# Mutations in an antibody Fv against a phosphonate transporter

The target was a phosphonate transporter from Spirochaetota.

Target sequence: MNFSDLDLFEKLIIASDDDLDAVNFGIIGINNQNNVVIYNKAEEEYSSYHRNSVVGKNLFLDIAPCMNNYMVALKFEERDSFDETIPYVLSFKVKPAPVQLRLIKKDGNGFVLIKKG

Starting Fv, numbered sequentially along each chain: VH: QVQLVQSGAEVKKPGASVKVSCKASGYNFLVYGISWVRQAPGQGIEWMGWITPRFLNINYAQKVQGRVTMTTDRSTSTAYMDLRSLRSDDTAVYYCARFIAYSLDGLTYDRGMDVWGQGTTVTVSS VL: DVVMTQSPLSLPVTLGQPASISCRSSQSLLHSNGNTYLNWFQQRPGQSPRRLIYKASNRSSGVPDRFSGSGSGTDFTLKISRVEAEDVGFYYCMQSVQSRWTFGGGTKVEIK

The two are predicted to dock like this:
Amino acid sequence: MNFSDLDLFEKLIIASDDDLDAVNFGIIGINNQNNVVIYNKAEEEYSSYHRNSVVGKNLFLDIAPCMNNYMVALKFEERDSFDETIPYVLSFKVKPAPVQLRLIKKDGNGFVLIKKG
Amino acid sequence: QVQLVQSGAEVKKPGASVKVSCKASGYNFLVYGISWVRQAPGQGIEWMGWITPRFLNINYAQKVQGRVTMTTDRSTSTAYMDLRSLRSDDTAVYYCARFIAYSLDGLTYDRGMDVWGQGTTVTVSS
Amino acid sequence: DVVMTQSPLSLPVTLGQPASISCRSSQSLLHSNGNTYLNWFQQRPGQSPRRLIYKASNRSSGVPDRFSGSGSGTDFTLKISRVEAEDVGFYYCMQSVQSRWTFGGGTKVEIK
């Protein structure tokens, strides 16, 4: 499965944990309360956080406050459905990193997908 | 093929709790939600709540809010319904049923309970 | 919560004749995605419920074509074109348009 796939949401929903860990882009899944339920291996490598320290916590309040703004968090709070890709700069620890974020919400299921470059 | 098999009958005293299991087989457990209903003797069907296994989205009926906890274990493809502070009017047959949790193609999303478990009788008496 | 009202509560029928069950909701069951989330279930004596109809008019797999659902908004009907002996039991409508689901009170179908 590829970051740009038109049917990416459908592929992510049915994917096993091993399938999610095999892709080369970051995958963060959030429930209807914005708590992290999915955090794949690529995202662990990008963020240097282990999934066990992240799952169950609020993405925007506890894990990634740099996304707690009108470009990312506000979309998840105010809209029921979207699939949008935006250029973004993530502030990991020391170095800013330009990325593409693909933001998906459907039926109370959210994804924040992160592709470097 | 597609099956939901529930745990056996339970007899409880008022104030106790009960945990009913619902083991799924023959389909991808992560794509379907599990809904729980109950039916008191001689009565209609009452919805209790639903849970989705991948995202752990949960909704409970207002009448049982605060007394019920629904969980899943995806390593065993099993859903659980834990009802606490039992009263005699909790005596019922409890059913699990699966529903399509995601709009995979927009056409098959139906929010209906298409496959049902066999039911679990819970009797609450002093 | 959406209130679901079925009528009649009891429906004596003659074998081979049509039967009709009404279900009304306190609010529209039309979702913003364009689907109407009204379901019909059959419960034969001593059995688990079985889904007959979903999204107001779609017959579930394995359900005989003598069963049909119709209606929109707040007013829905389940029809049995020719009643057979195995159709005895209870019938329930249910809405799943809201996050909290609700059932109708049920209709008992029996052969007179």
């Amino acid at each position: 499965m590829n970051f740009s796939d038109l049917d990416l949401f459908e592929k992510l929903i049915i994917a096993s944990d091993d399938d999610l860990d095999a892709v080369n882009f970051g995958i963060i899944g959030i429930n209807n309360q914005n708590n992290v339920v999915i955090y794949n291996k690529a995202e662990e490598e990008y963020s240097s956080y282990h999934r066990n320290s992240v799952v169950g916590k609020n993405l925007f309040l506890d894990i990634a406050p740099c996304m707690n703004n009108y470009m990312v968090a506000l979309k998840f709070e105010e809209r029921d459905s979207f699939d949008e890709t935006i250029p973004y700069v993530l502030s990991f620890k020391v170095k800013p990193a330009p990325v593409q974020l693909r933001l998906i919400k459907k039926d109370g299921n959210g994804f924040v997908l992160i592709k470097k470059g | 093929q597609v099956q939901l098999v529930q745990s056996g009958a339970e007899v409880k005293k008022p104030g106790a709790s009960v945990k009913v299991s619902c083991k799924a087989s023959g389909y991808n457990f992560l794509v379907y939600g599990i809904s729980w209903v109950r039916q008191a003797p001689g009565q209609g069907i009452e919805w209790m709540g639903w849970i989705t296994p991948r995202f752990l989205n949960i909704n409970y009926a207002q009448k049982v809010q605060g007394r019920v906890t629904m969980t899943t274990d995806r390593s065993t493809s099993t859903a659980y319904m834990d009802l606490r502070s039992l009263r005699s009017d909790d005596t019922a047959v409890y059913y699990c049923a699966r529903f399509i949790a995601y709009s995979l193609d927009g056409l098959t999303y139906d929010r209906g309970m298409d496959v049902w478990g066999q039911g679990t009788t819970v009797t609450v008496s002093s | 919560d959406v209130v679901m009202t079925q009528s009649p509560l009891s429906l004596p029928v003659t074998l081979g004749q049509p039967a009709s069950i009404s279900c009304r909701s306190s609010q529209s069951l039309l979702h913003s995605n364009g689907n109407t989330y009204l379901n019909w279930f059959q419960q034969r004596p001593g059995q688990s419920p079985r889904r007959l109809i979903y999204k107001a008019s779609n017959r579930s797999s394995g359900v005989p074509d003598r069963f049909s659902g119709s209606g929109s908004g707040t007013d829905f009907t389940l029809k049995i074109s020719r009643v057979e002996a195995e159709d005895v039991g209870f019938y329930y409508c249910m809405q799943s348009v809201q996050s909290r689901w609700t059932f109708g009170g049920g209709t008992k179908v029996e052969i007179k």

All structures and outcomes were computed predictions, and none was tested by experiment.

(1) Two VH mutations were made in CDR-H2, F to L at position 55 and N to W at position 57. F55 had packed against target I13, G29, I30, N31, V37, N109 and F111, while N57 had hydrogen-bonded to target N109 and the backbone of N32 and G108. The variant was expected to be a weaker binder and was dropped. It could not be placed reliably on the target. Tryptophan may have disrupted the asparagine's hydrogen bonds, although neither mutation was isolated.

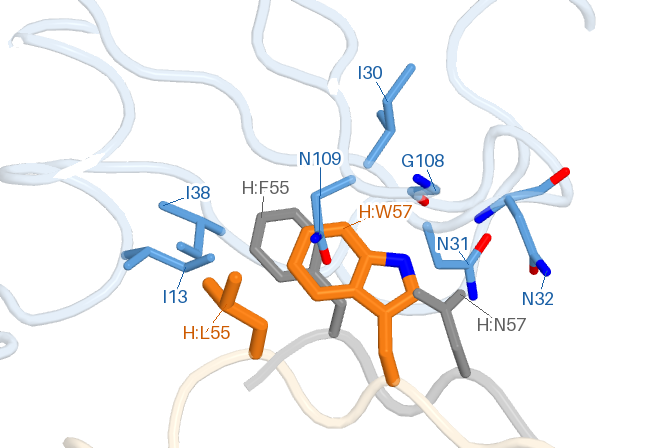
VH F55L and N57W are shown with old side chains in gray, new ones in orange, and target residues, including I13, N32 and N109, in blue. Here and below, any dashes link polar atoms that lie close in one sampled model; the discussion ignores those that don't recur across predictions.

(2) The mutation was S to F at VH position 103, in CDR-H3, where serine had grazed target E10 and K106. It was predicted to be neutral and was not kept. Phenylalanine only brushed E10, and VH N57 lost its bond to the target G108 backbone. The ring apparently found little surface to cover.

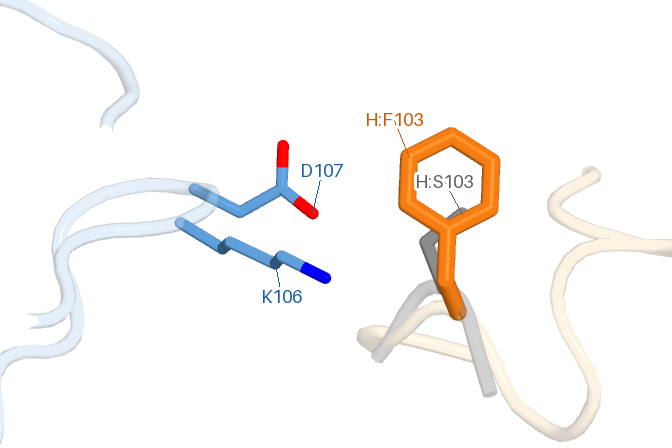
VH S103F is shown with target K106 and D107.

(3) This variant changed F to Y at VH position 55, whose ring had lain among target residues including I13, V37 and F111. Predicted affinity fell, so the parent sequence stayed. No dependable pose emerged, but the added hydroxyl may have been too bulky or polar for this largely hydrophobic site.

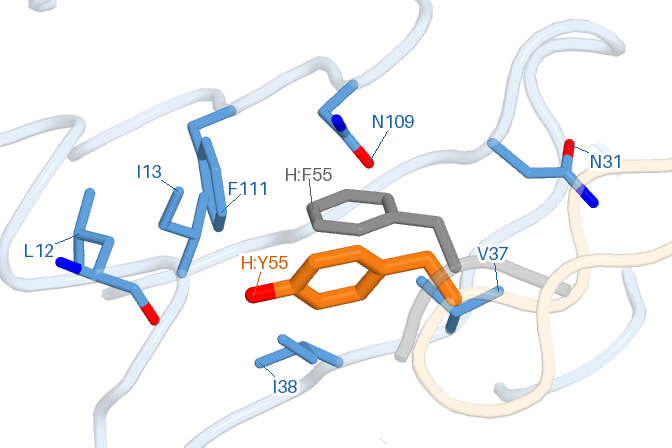
VH F55Y is shown with target residues including I13, V37, N109 and F111.

(4) In CDR-H1, the mutation was L to P at VH position 30, which had lightly touched target A15. It was predicted to be deleterious and was discarded. The binding geometry was uncertain. Because leucine had contributed so little contact, proline may have acted by distorting the loop backbone.

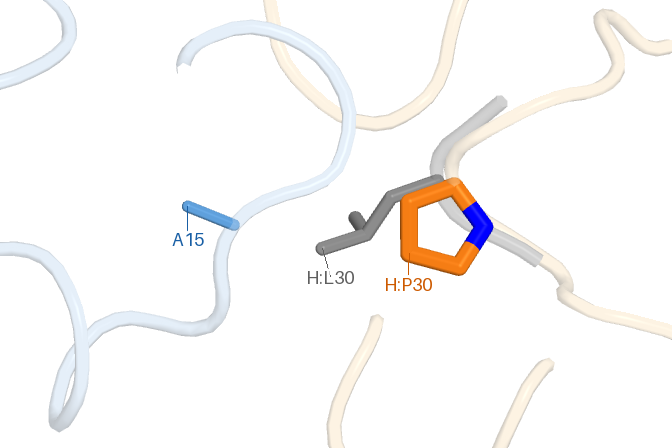
VH L30P is shown with target A15.

(5) The variant combined R to M at VH position 54 with Y to N at VH position 109. R54 had hydrogen-bonded to the backbone of target I13 and A15 and packed against I13 and I38; VH Y109 had rested on target D107. The pair was expected to hurt and was dropped. No trustworthy complex was obtained. Methionine cannot donate arginine's side-chain hydrogen bonds, a plausible cause, though losing the tyrosine ring could also have mattered.

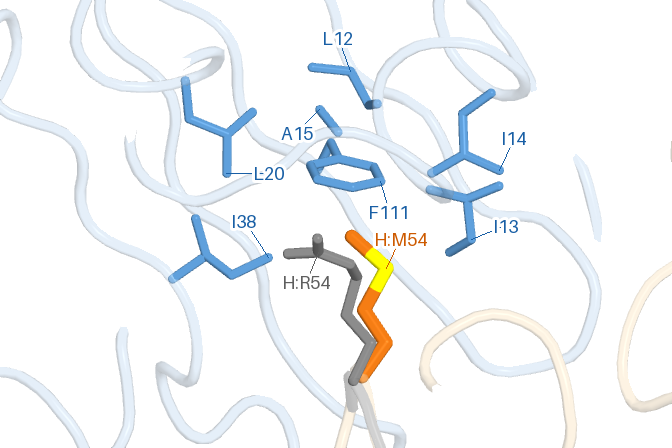
VH R54M is shown with target residues including I13, A15 and I38.

(6) The mutation was L to M at VH position 104, which had leaned on target I14. Predicted affinity was essentially unchanged, and the parent sequence was retained. Methionine also packed against I14, while VH V31 lost that contact and the VH S103 backbone gained a hydrogen bond to target D107. One hydrophobic side chain seemed to stand in for the other.

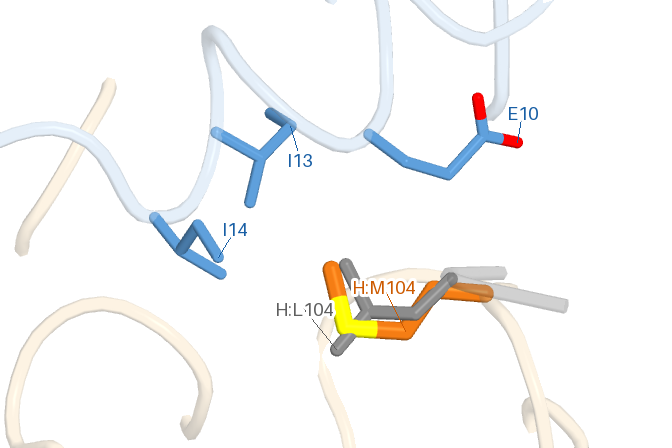
VH L104M is shown with target E10, I13 and I14.

(7) This variant changed S to H at VH position 103, previously in faint contact with target E10 and K106. It was comparable by the score and was not adopted. Histidine skimmed target E10 and D107, and VH L104 gained packing against E10. Like phenylalanine, histidine appeared too peripheral here to add much.

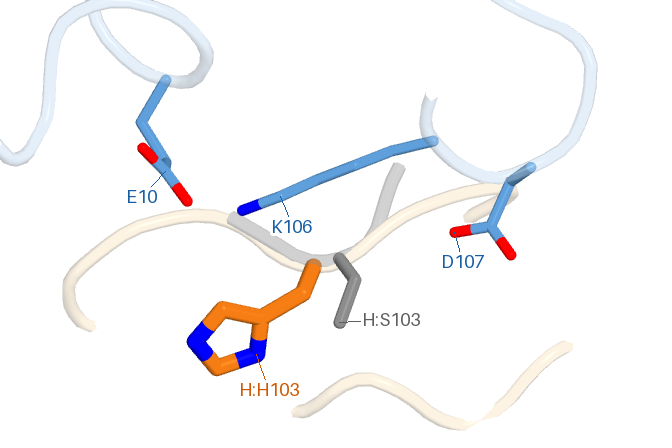
VH S103H is shown with target E10, K106 and D107.

(8) Two VH mutations were combined, F to L at position 55 and L to I at position 104. F55 had occupied the site lined by target I13, V37 and F111, and L104 had contacted target I14. The variant was expected to be a stronger binder and became the parent sequence. L55 packed against target G29, I38, N109 and F111, and I104 against target I13. VH L56 reached target V37 and the VH I58 backbone bonded to target N32, although VH V31 left I14. The aliphatic residues may have let the loops settle more snugly. Neither could be credited alone, but the result suggested that tryptophan had been the liability in variant 1.

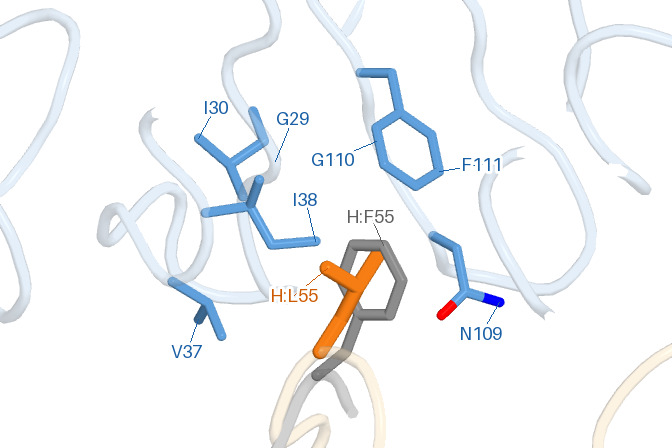
VH F55L is shown with target residues including G29, I38, N109 and F111.

(9) The mutation was D to K at VH position 105, where aspartate had just reached target E10. Predicted affinity rose, and lysine was carried forward. It made no persistent target contact, and hydrogen bonds from VH N57 to target N109 and from VH I58 to target N32 disappeared. The contacts therefore did not explain the gain; relief of charge repulsion near the acidic E10 was one possibility.

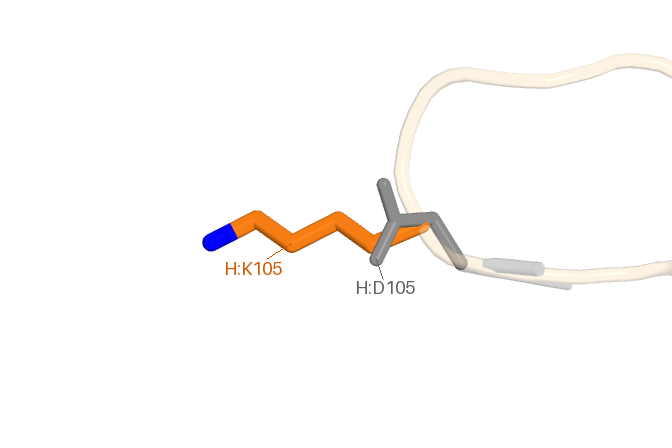
VH D105K is shown with no target residue near enough to draw.

(10) This variant changed R to K at VH position 54. In the parent sequence, arginine had bonded to the backbone of target L12, I13 and A15 and packed against I13 and I38. The mutation was predicted to be beneficial and was kept. Lysine preserved all these contacts, and VH N28 gained a bond to the target I14 backbone. Its compact ammonium group may have fitted the carbonyls at this helix end better than arginine's broad guanidinium, while supplying the donor that methionine lacked.

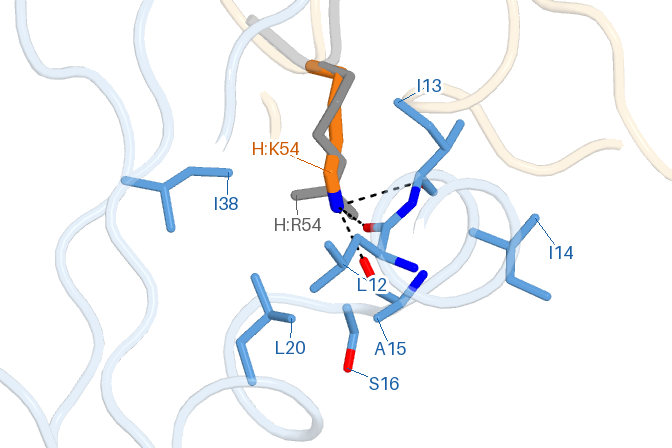
VH R54K is shown with target residues including L12, I13, A15 and I38.

(11) The VH mutations were L to F at position 30 and S to D at position 103. L30 had grazed target A15, and the S103 backbone had bonded to target D107. The variant was superior by the score and became the parent sequence. F30 lightly touched target I13, A15, S16 and D17. D103 lost the backbone bond and brushed target E10 and K106, while VH N57 regained its bond to target N109. Wider coverage by the ring or attraction to K106 might have contributed, but the mutations were not separated.

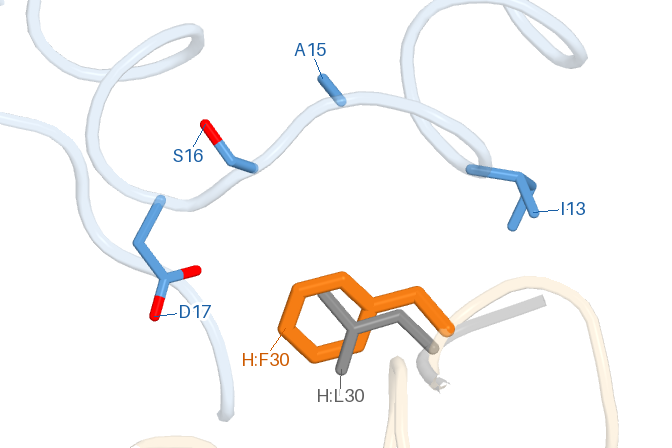
VH L30F is shown with target I13, A15, S16 and D17.

(12) The variant paired L to I at VH position 55 with Y to R at VH position 102. L55 had nestled against target G29, I30, V37, I38, N109 and F111, and Y102 against target F9, I13 and N109. Predicted affinity fell sharply, and both mutations were discarded. The complex could not be modelled with confidence. Beta-branching may have fitted poorly at position 55, or arginine may have brought a charge onto hydrophobic surface, or both.

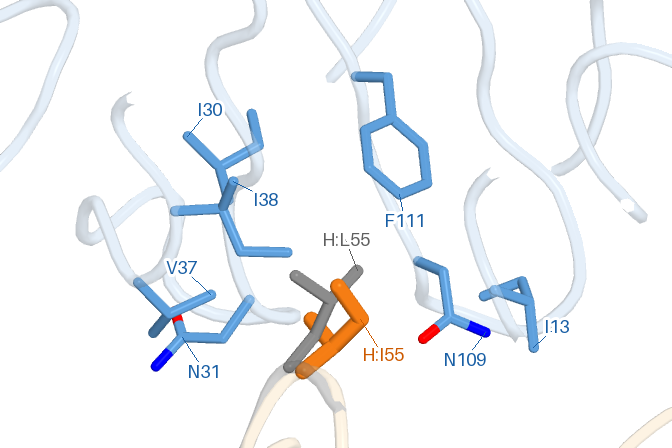
VH L55I is shown with target residues including I30, V37, I38 and F111.

(13) In CDR-L3, the mutation was W to F at VL position 101, which had no lasting target contact. It was predicted to be neutral and was not kept. Phenylalanine likewise stayed off the target, probably explaining the lack of effect.

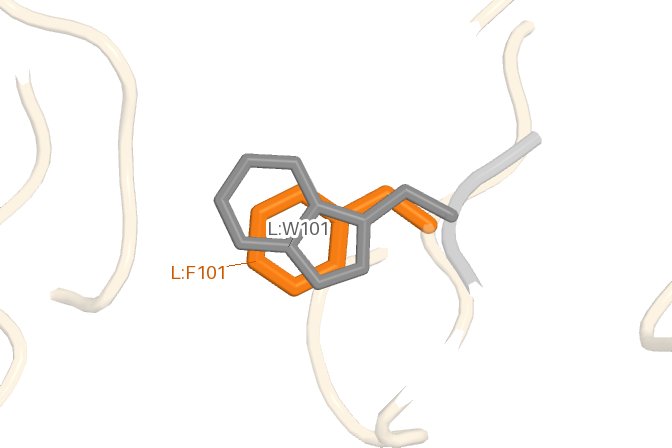
VL W101F is shown with no target residue in drawing range.

(14) This variant combined Y to F at VL position 37, in CDR-L1, with W to F at VL position 101. Neither original residue had consistently engaged the target. Predicted affinity held about level, and the parent sequence stayed. Neither replacement formed a stable contact, suggesting that both lay outside the interface.

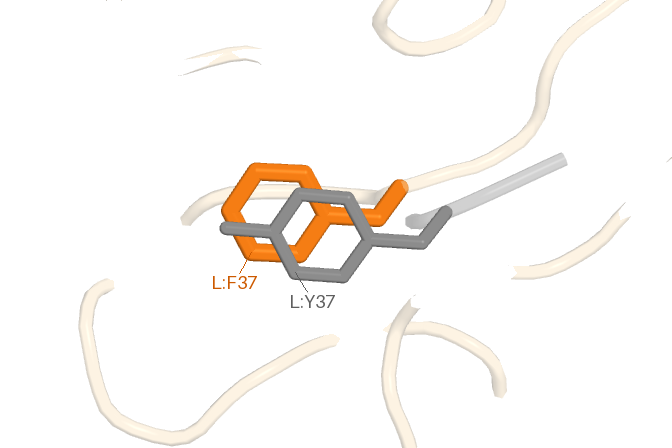
VL Y37F is shown with no target residue close enough to include.

(15) The mutation was N to L at VH position 57. Asparagine had packed against target N31 and N32 and hydrogen-bonded to target N109 and the backbone of N32 and G108. The variant was expected to be a much weaker binder and was rejected. Leucine packed against those same residues but formed none of the hydrogen bonds. Since the side chains are similar in size, the polar amide was probably what mattered.

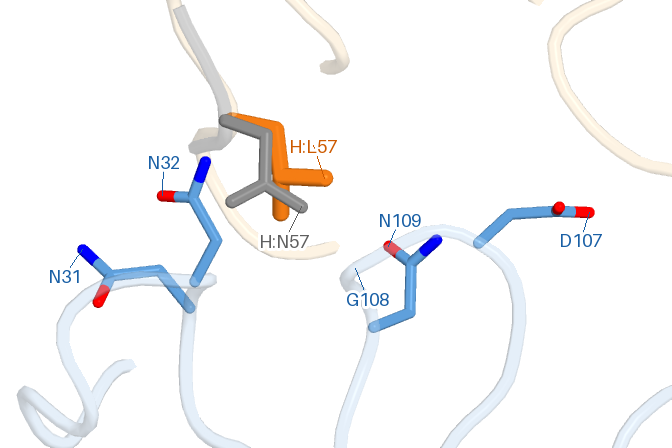
VH N57L is shown with target N31, N32, D107, G108 and N109.

(16) In CDR-L2, the mutation was S to D at VL position 60, which had made no sustained target contact. It was expected neither to help nor to hurt and was set aside. Aspartate made none either, so its charge was presumably too remote to matter.

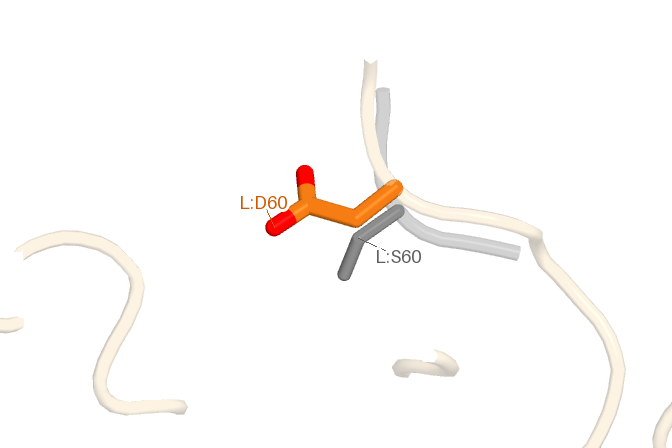
VL S60D is shown with no target residue near enough to draw.

(17) The VL mutations were Y to F at position 37 and S to D at position 60, both previously without stable target contact. The variant was comparable by the score and was not adopted. Neither new residue engaged the target, and VH I104 lost its packing against target I14 at no evident cost.

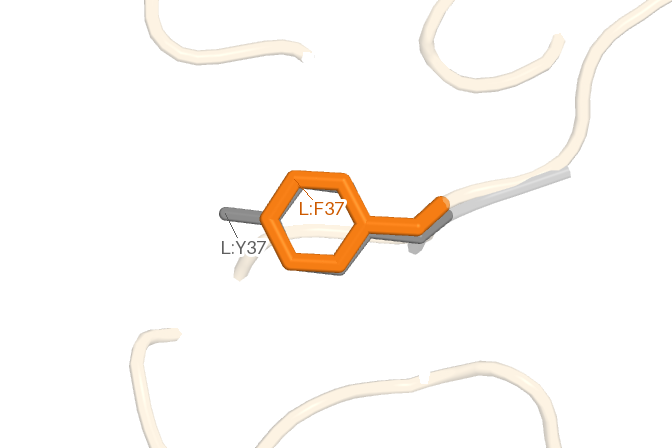
VL Y37F is shown with no target residue in drawing range.

The best design was variant 11, which carried VH L30F, R54K, F55L, S103D, L104I and D105K with VL unchanged. It was expected to be a far stronger binder than the starting Fv, and its interface was modelled with confidence.

Final sequence: VH: QVQLVQSGAEVKKPGASVKVSCKASGYNFFVYGISWVRQAPGQGIEWMGWITPKLLNINYAQKVQGRVTMTTDRSTSTAYMDLRSLRSDDTAVYYCARFIAYDIKGLTYDRGMDVWGQGTTVTVSS VL: DVVMTQSPLSLPVTLGQPASISCRSSQSLLHSNGNTYLNWFQQRPGQSPRRLIYKASNRSSGVPDRFSGSGSGTDFTLKISRVEAEDVGFYYCMQSVQSRWTFGGGTKVEIK

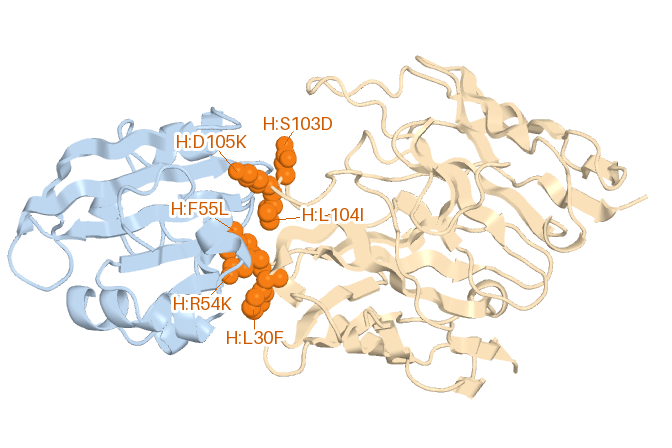
The final complex is shown with the target in pale blue, the binder in pale orange, and side chains that differ from the start as orange spheres.

Overall, the predictions favored an interface carried by VH and centered on CDR-H2. Position 54 was best served by lysine, donating hydrogen bonds to the target backbone at L12, I13 and A15. Position 55 suited leucine against target V37, I38 and F111, supported by VH L56. Position 57 called for asparagine's amide beside target N32, G108 and N109.

Around this core, VH Y102 and I104 covered the target helix near I13, VH N28 and V31 engaged target I14, and VH R74 formed a salt bridge with target D17. Lysine was preferred to aspartate at VH position 105. VH F30 and D103 were supported only as a pair, as were L55 and I104.

The predictions argued against leucine at VH position 57, tyrosine at 55 and proline at 30. Evidence against VH M54, I55, W57, R102 and N109 came only from double mutations. Aromatic residues at VH position 103 and the VL mutations tested offered no predicted gain.